The surface this binder covers is a patch of short strands, loops and helix on a RING-type E3 ubiquitin transferase from Dreissena polymorpha. It includes two tryptophans, with a mix of greasy and charged neighbours. Every structure here is predicted, and every verdict on binding is inferred from those structures rather than measured.

The target: MSASTSRQDLCPICKEEIEISKNNWVAIQWKGVKGINEASVKRKDNLVIEAGTKVHKKCRQHYTNDKSIKSYVEKQSCSSVQKRTTRQSS

The starting 94-residue minibinder: PSLAEMAAAAGLSAGEIRRVMRILDRINNRLDDMGDMLTELQDFADRMAEKTGSKRKKRMYEDMSKYVLRQRLELIDISAFYARQYRELEALLN

Backbone model:
Amino acid sequence: MSASTSRQDLCPICKEEIEISKNNWVAIQWKGVKGINEASVKRKDNLVIEAGTKVHKKCRQHYTNDKSIKSYVEKQSCSSVQKRTTRQSS
Amino acid sequence: PSLAEMAAAAGLSAGEIRRVMRILDRINNRLDDMGDMLTELQDFADRMAEKTGSKRKKRMYEDMSKYVLRQRLELIDISAFYARQYRELEALLN
């Protein structure tokens, strides 16, 4: 479908176009900016949005979901569960 | 002029500025809630338009969805205005 609507409606989370006539997006406002910014800090992915930014409903839900954030962070922070210690002397 | 420009010109105290900001925060939270509710109303209208066997009701729900979409778009501008007023006042305190 050719773009007969605004070209500036891209979801910043998935980078895909938002079709305004479809009811699959929300505008991020006062509380939502705080939630996205908190999620971005936890994820360490430097996403920056402004109030009024449109995002897909599913993208917002997944991005700010605590379980999804924890899973993302755990994959980035995987480390050895146990390590042997060796005694060292001079 | 912005609320921050008015406050600076009138010489509002930090306490007065904070009281205005507290009210703006409440307004901004309510605007967020309104946005969510308009989205839910549009979702409902869209589902009913798909389900109904009545051509008259289908047209009504389709029209409702379009009107709600227009209101959602208007609400974006209103919300941006009040969010900006809060942040500009906050900048006066910092």
């Amino acid at each position: 479908m050719s773009a007969s609507t605004s070209r500036q409606d891209l979801c910043p989370i998935c980078k895909e176009e938002i079709e305004i006539s479809k009811n699959n997006w929300v505008a991020i406002q006062w509380k939502g900016v705080k939630g996205i910014n908190e999620a971005s800090v936890k994820r360490k992915d430097n996403l920056v949005i402004e109030a009024g930014t449109k995002v897909h409903k599913k993208c917002r839900q997944h991005y700010t979901n605590d379980k999804s954030i924890k899973s993302y962070v755990e994959k980035q922070s995987c480390s050895s569960v146990q390590k042997r210690t060796t005694r060292q002397s001079s | 002029p912005s609320l921050a420009e008015m406050a600076a010109a009138a010489g509002l105290s930090a306490g007065e500025i904070r009281r205005v900001m507290r009210i703006l925060d409440r307004i901004n939270n309510r605007l967020d809630d309104m946005g969510d509710m308009l989205t839910e109303l549009q979702d409902f209208a869209d589902r009913m338009a798909e389900k109904t066997g009545s051509k008259r009701k289908k047209r009504m729900y389709e029209d409702m969805s379009k009107y709600v979409l227009r209101q959602r778009l208007e609400l974006i501008d209103i919300s941006a205005f009040y969010a900006r007023q809060y942040r500009e006042l906050e900048a006066l305190l910092n």

Swaps always change the binder, whose second and third helices face the target. Each design is built on, and compared with, the best so far: the incumbent.

## Asp36 and Leu69

The binder's Asp36 has no steady partner, while Leu69 rests on the target's Ile20 and Trp25. How do Asp36Phe and Leu69Trp change binding? They erode predicted binding badly, leaving no reliable pose. Tryptophan may fit poorly where leucine sat, though Phe36 could share the blame.

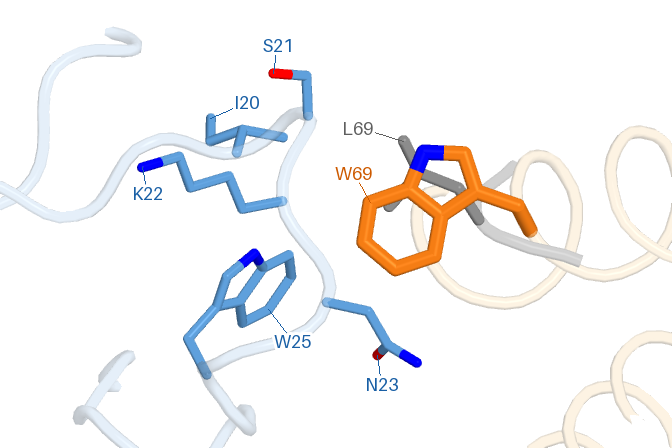
Leu69Trp near Ile20 and Trp25, with the old side chain gray, the new one orange and target residues blue. Each close-up shows one of several predicted models, with close polar atoms joined by dashes; the text counts only contacts that most of the models share.

## Asn28 and Arg87

Asn28 leans on the target's Trp30, and Arg87 grazes Trp30 and Ala51. Do Asn28Asp and Arg87Gln gain or lose affinity? They lose a great deal of predicted affinity, and the binder's placement becomes uncertain. A negative charge may be unwelcome against the tryptophan ring.

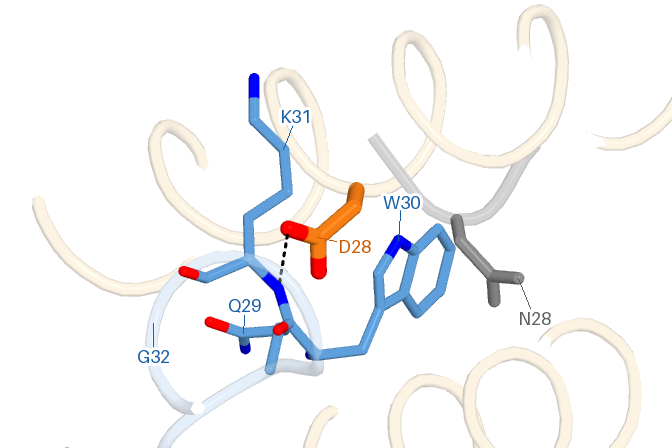
Asn28Asp near the target's Trp30 and Lys31.

## Asp43 and Leu73

Asp43 hydrogen-bonds to the target's Asn23 and forms a salt bridge with Lys57, while Leu73 touches Ile20 and Trp25. Are Asp43Gly and Leu73Tyr a gain, a loss or a wash? A predicted loss, with no trustworthy pose. Glycine gives up those polar links, and tyrosine may crowd the greasy patch.

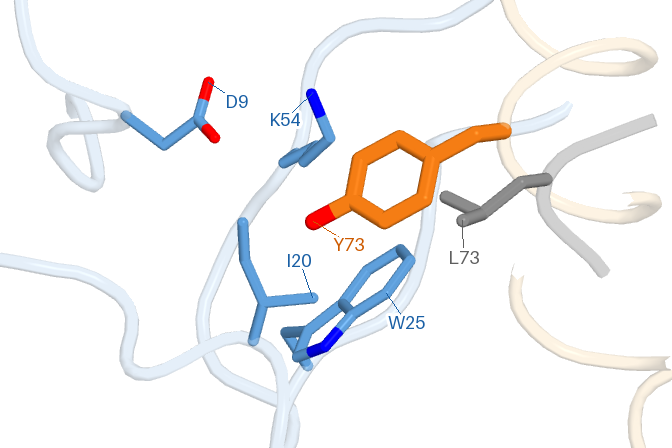
Leu73Tyr near the target's Ile20 and Trp25.

## Asp43, Arg72 and Leu75

Asp43 still holds the target's Asn23 and Lys57. Arg72 hydrogen-bonds to Asn23 and the backbone of Trp25, also lying against Trp25, and Leu75 brushes Gln29. Is binding better after Asp43Gly, Arg72Gln and Leu75Ala? No, it is predicted to be far worse, without a settled pose. Disturbing both hydrogen-bond partners of Asn23 together may be too much.

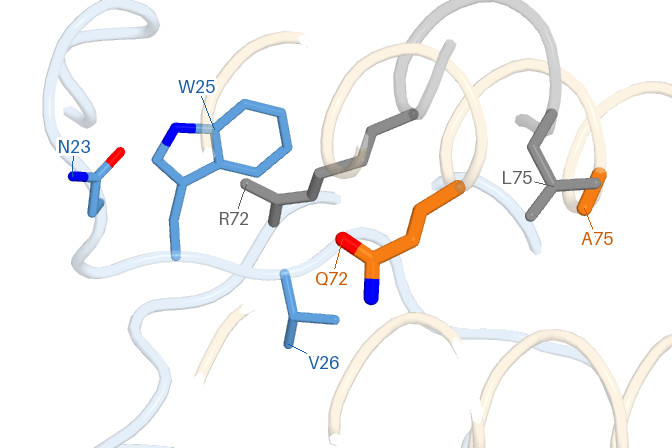
Arg72Gln and Leu75Ala, with the target's Asn23 and Trp25.

## Asn28 and Ser79

Asn28 sits against the target's Trp30, and Ser79 just reaches Gln29. What do Asn28Phe and Ser79Thr do to binding? They boost predicted binding and make a new incumbent. Phe28 packs against Trp30 and Thr79 against Ala51, so added nonpolar contact plausibly helps, although neither swap is isolated.

Other contacts shift too. The binder's Asp32 gains a backbone hydrogen bond to Gln29, and Asp36 hydrogen-bonds to Gln29 and takes over the Lys31 salt bridge from Asp33. Gln42 leaves Asn23, and Asp43 releases Lys57.

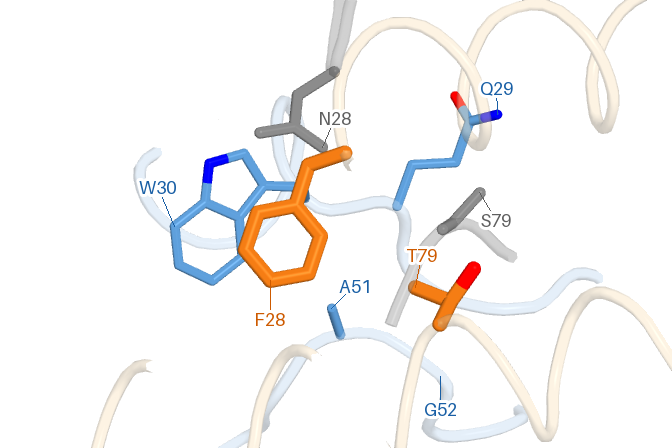
Ser79Thr and Asn28Phe near the target's Ala51 and Trp30.

## Arg72 and Ile78

Arg72 now only rests on the target's Trp25, and Ile78 has no lasting contact. Do Arg72Gln and Ile78Met raise or lower affinity? Computed affinity rises, and both carry forward. Neither new residue holds the target steadily, so their contacts don't explain the gain, though the binder's Ala83 now meets Glu50. Arg72Gln also featured in an earlier loss, a reminder that context matters.

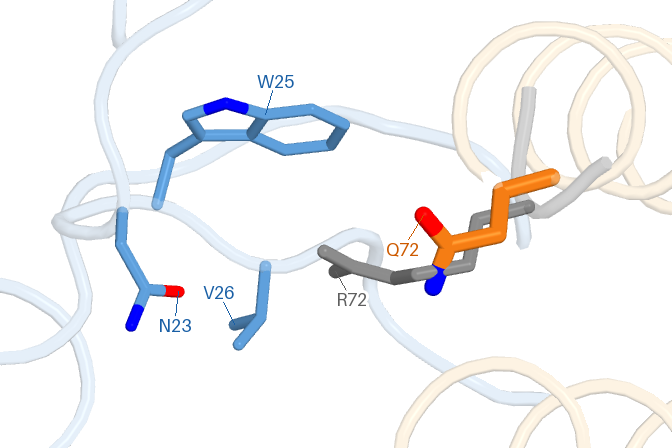
Arg72Gln near the target's Asn23 and Trp25.

## Asp36 and Leu69 again

Asp36 now engages the target's Gln29 and Lys31, while Leu69 remains on Ile20 and Trp25. Gain, loss or wash for Asp36His and Leu69Met? A large predicted loss, with no dependable pose. Histidine lacks the negative charge that pairs with Lys31, and flexible methionine may fit less snugly than leucine.

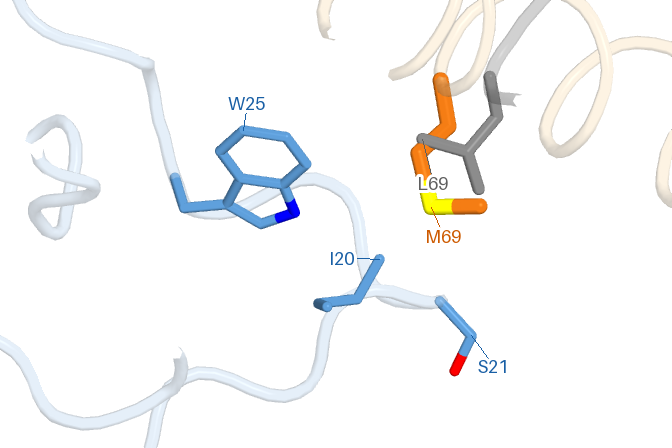
Leu69Met near the target's Ile20 and Trp25.

## Asp32, Gly35 and Leu69

Asp32 nestles against the target's Gln29, Trp30 and Lys31, hydrogen-bonding to the backbone of Trp30 and Lys31. Gly35 skims Gln29, and Leu69 covers Ile20 and Trp25. Do Asp32Ile, Gly35Asp and Leu69Pro improve binding? No, modelled binding is much worse and the pose is doubtful. Isoleucine's side chain cannot hydrogen-bond, and proline probably disrupts the third helix.

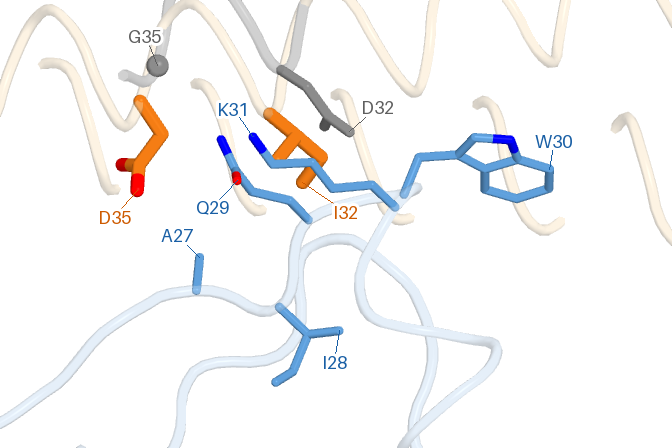
Asp32Ile and Gly35Asp laid onto the incumbent's pose, near the target's Gln29, Trp30 and Lys31.

## Leu69 and Arg87

Leu69 contacts the target's Ile20 and Trp25. Arg87 by now lies against Trp30 and Glu50, forming a salt bridge with the latter. How do Leu69Ile and Arg87Ile affect binding? They sharply weaken predicted binding, and no convincing pose emerges. Ile87 cannot make that bridge, and Ile69, branching closer to the backbone, may pack differently.

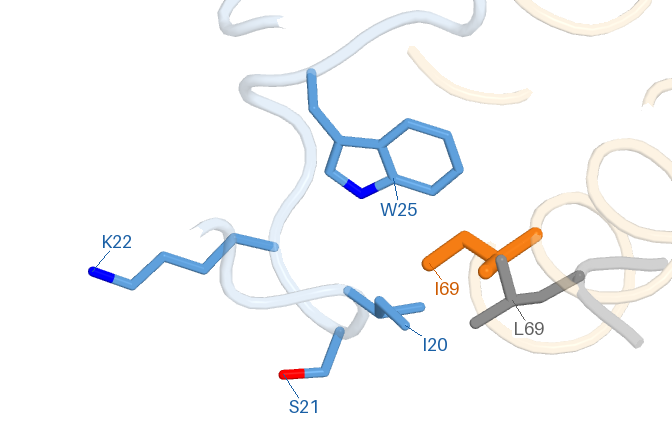
Leu69Ile near the target's Ile20 and Trp25.

## Leu73, Ile76 and Arg87

Leu73 touches the target's Ile20 and Trp25, Ile76 spans Trp25, Ala27 and Gly52, and Arg87 holds Trp30 and Glu50. Is affinity gained or lost with Leu73Ala, Ile76Pro and Arg87Thr? Much is lost in the prediction, along with any firm placement. Reduced packing, a kinked helix and a missing salt bridge could all contribute.

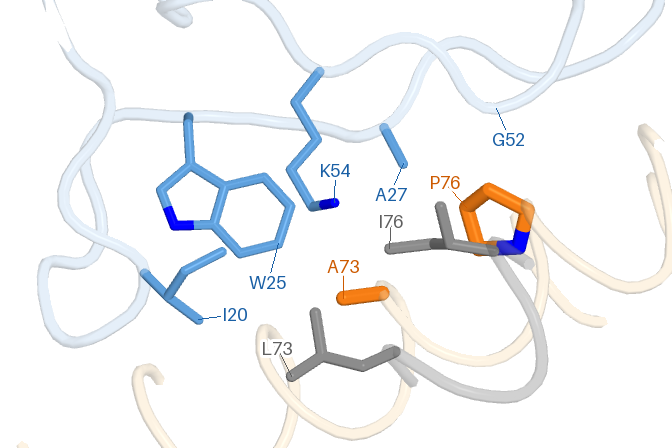
Ile76Pro and Leu73Ala near the target's Ile20, Trp25 and Ala27.

## Ala83 and Arg87

Ala83 sits against the target's Glu50, which Arg87 also touches along with Trp30. Do Ala83Gln and Arg87Lys come out ahead, behind or even? Far behind in predicted binding, with an uncertain pose. Lysine keeps the charge but lacks arginine's flat tip, and glutamine may be too large for alanine's spot.

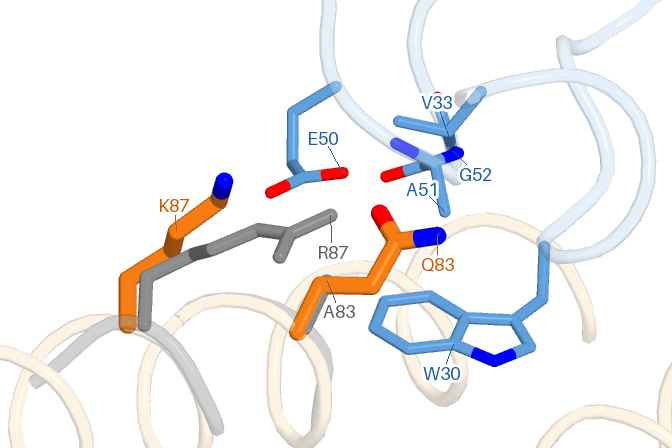
Arg87Lys and Ala83Gln laid onto the incumbent's pose, near the target's Trp30 and Glu50.

## Ala83 and Arg87 again

With Ala83 still on the target's Glu50 and Arg87 on Glu50 and Trp30, is binding better after Ala83Lys and Arg87Gln? No, it is expected to be far worse, and the pose is unreliable. Moving the positive charge one helical turn apparently doesn't recreate arginine's fit.

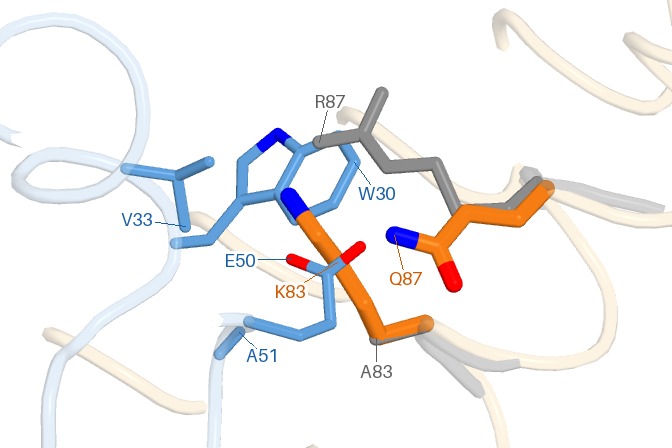
Arg87Gln and Ala83Lys laid onto the incumbent's pose, near the target's Trp30 and Glu50.

## Ile76 and Ala83

Ile76 lies across the target's Trp25, Ala27 and Gly52, and Ala83 meets Glu50. What happens to binding with Ile76Phe and Ala83Arg? Predicted binding drops steeply, with no clear pose. Arg87 is intact this time, which suggests that added bulk at one or both positions pushes the helix away.

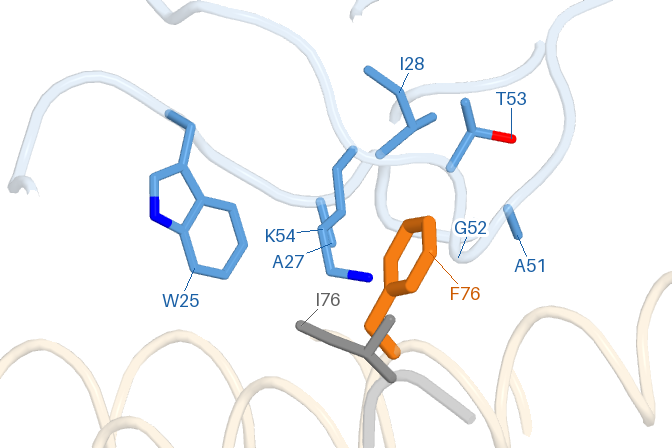
Ile76Phe laid onto the incumbent's pose, near the target's Trp25, Ala27 and Gly52.

## Asp32 and Arg87

Asp32 grips the target's backbone at Trp30 and Lys31, and Arg87 pairs with Glu50. Do Asp32Tyr and Arg87Leu gain or lose affinity? They lose heavily in the model, which cannot place the binder with confidence. Both remove a charged anchor, and greasier surface seems a poor substitute.

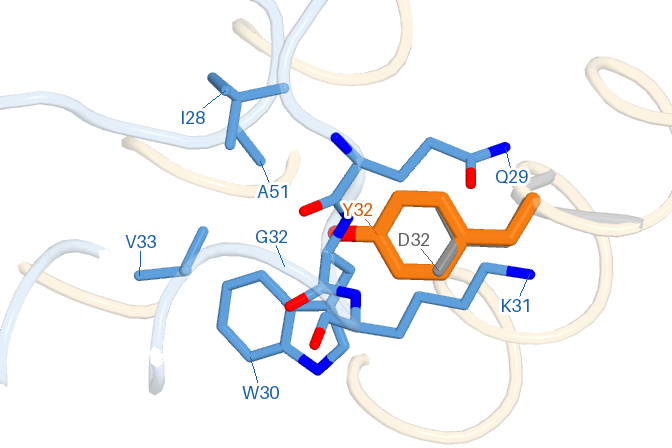
Asp32Tyr laid onto the incumbent's pose, near the target's Gln29, Trp30 and Lys31.

## Gly35, Glu40 and Gln72

Gly35 grazes the target's Gln29, while Glu40 and Gln72 have no steady partners. Are Gly35Leu, Glu40Arg and Gln72Ser a gain, a loss or a wash? A predicted gain, and all three join the incumbent. Leu35 still only grazes Gln29, and Arg40 and Ser72 stay unengaged, but the binder's Thr79 and Ala80 now reach Gly52. The effect may be indirect, perhaps because leucine favors a helix more than glycine does.

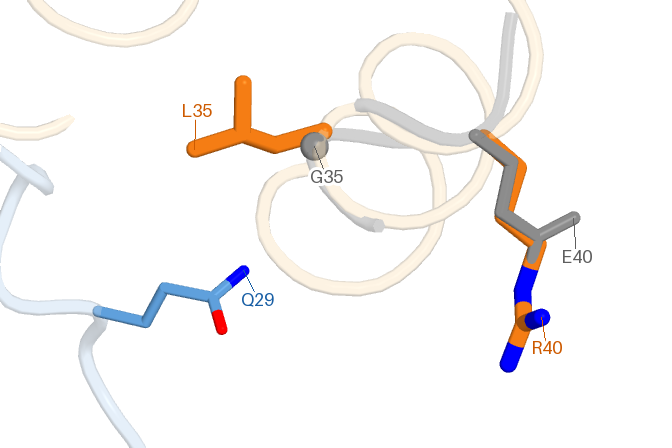
Gly35Leu and Glu40Arg, with the target's Gln29.

## Ala80, Ala83 and Arg87

Ala80 rests on the target's Gly52, Ala83 on Glu50, and Arg87 on Trp30 and Glu50. Is binding better with Ala80His, Ala83His and Arg87His? No, computed binding is far worse, with no credible pose. Rings probably crowd the close-fitting alanine sites, and mostly neutral histidine is a weak partner for Glu50.

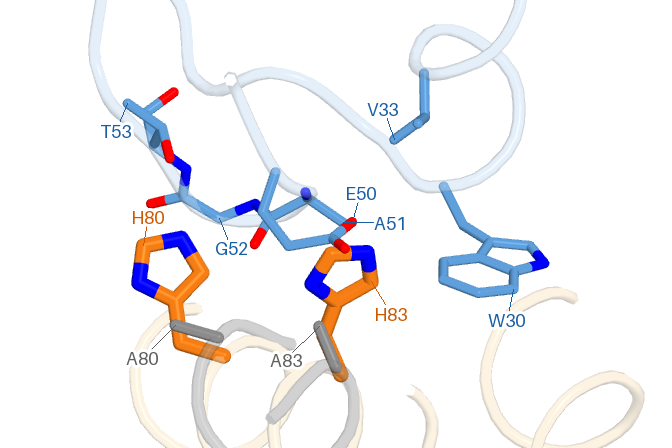
Ala80His and Ala83His laid onto the incumbent's pose, near the target's Glu50 and Gly52.

## What this target wants

The best design carries Asn28Phe, Gly35Leu, Glu40Arg, Arg72Ser, Ile78Met and Ser79Thr. It is predicted to bind far better than the start, with a confidently modelled interface.

Its sequence: PSLAEMAAAAGLSAGEIRRVMRILDRIFNRLDDMLDMLTRLQDFADRMAEKTGSKRKKRMYEDMSKYVLRQSLELIDMTAFYARQYRELEALLN

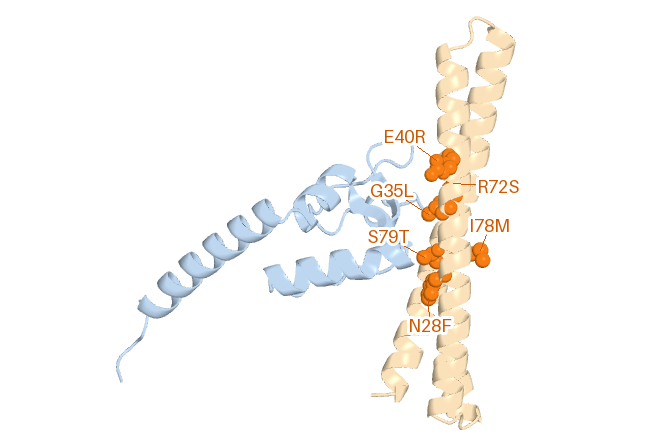
The final complex, with the target pale blue, the binder pale orange and the changed side chains as orange spheres.

Because swaps always come in groups, the lessons for single positions are inferences. The predictions favor surrounding the target's Trp30 with the binder's aromatic Phe28 and Tyr86, a hydrogen bond from Asp25, and Arg87, which also pairs with Glu50. They favor acids at binder positions 32 and 36, facing the target's Gln29 to Lys31 stretch.

Along the third helix, they favor medium-sized aliphatic side chains, Leu69, Leu73 and Ile76, over the target's Ile20, Trp25 and Ala27. Small ones, Thr79, Ala80 and Ala83, suit the Glu50 to Gly52 stretch. Binder positions 35, 40, 72 and 78 make little direct contact and offer room to experiment.

The predictions argue against prolines in the third helix, extra bulk at its close contacts, and replacing Asp32, Asp36, Leu69 or Arg87, even with a close chemical relative.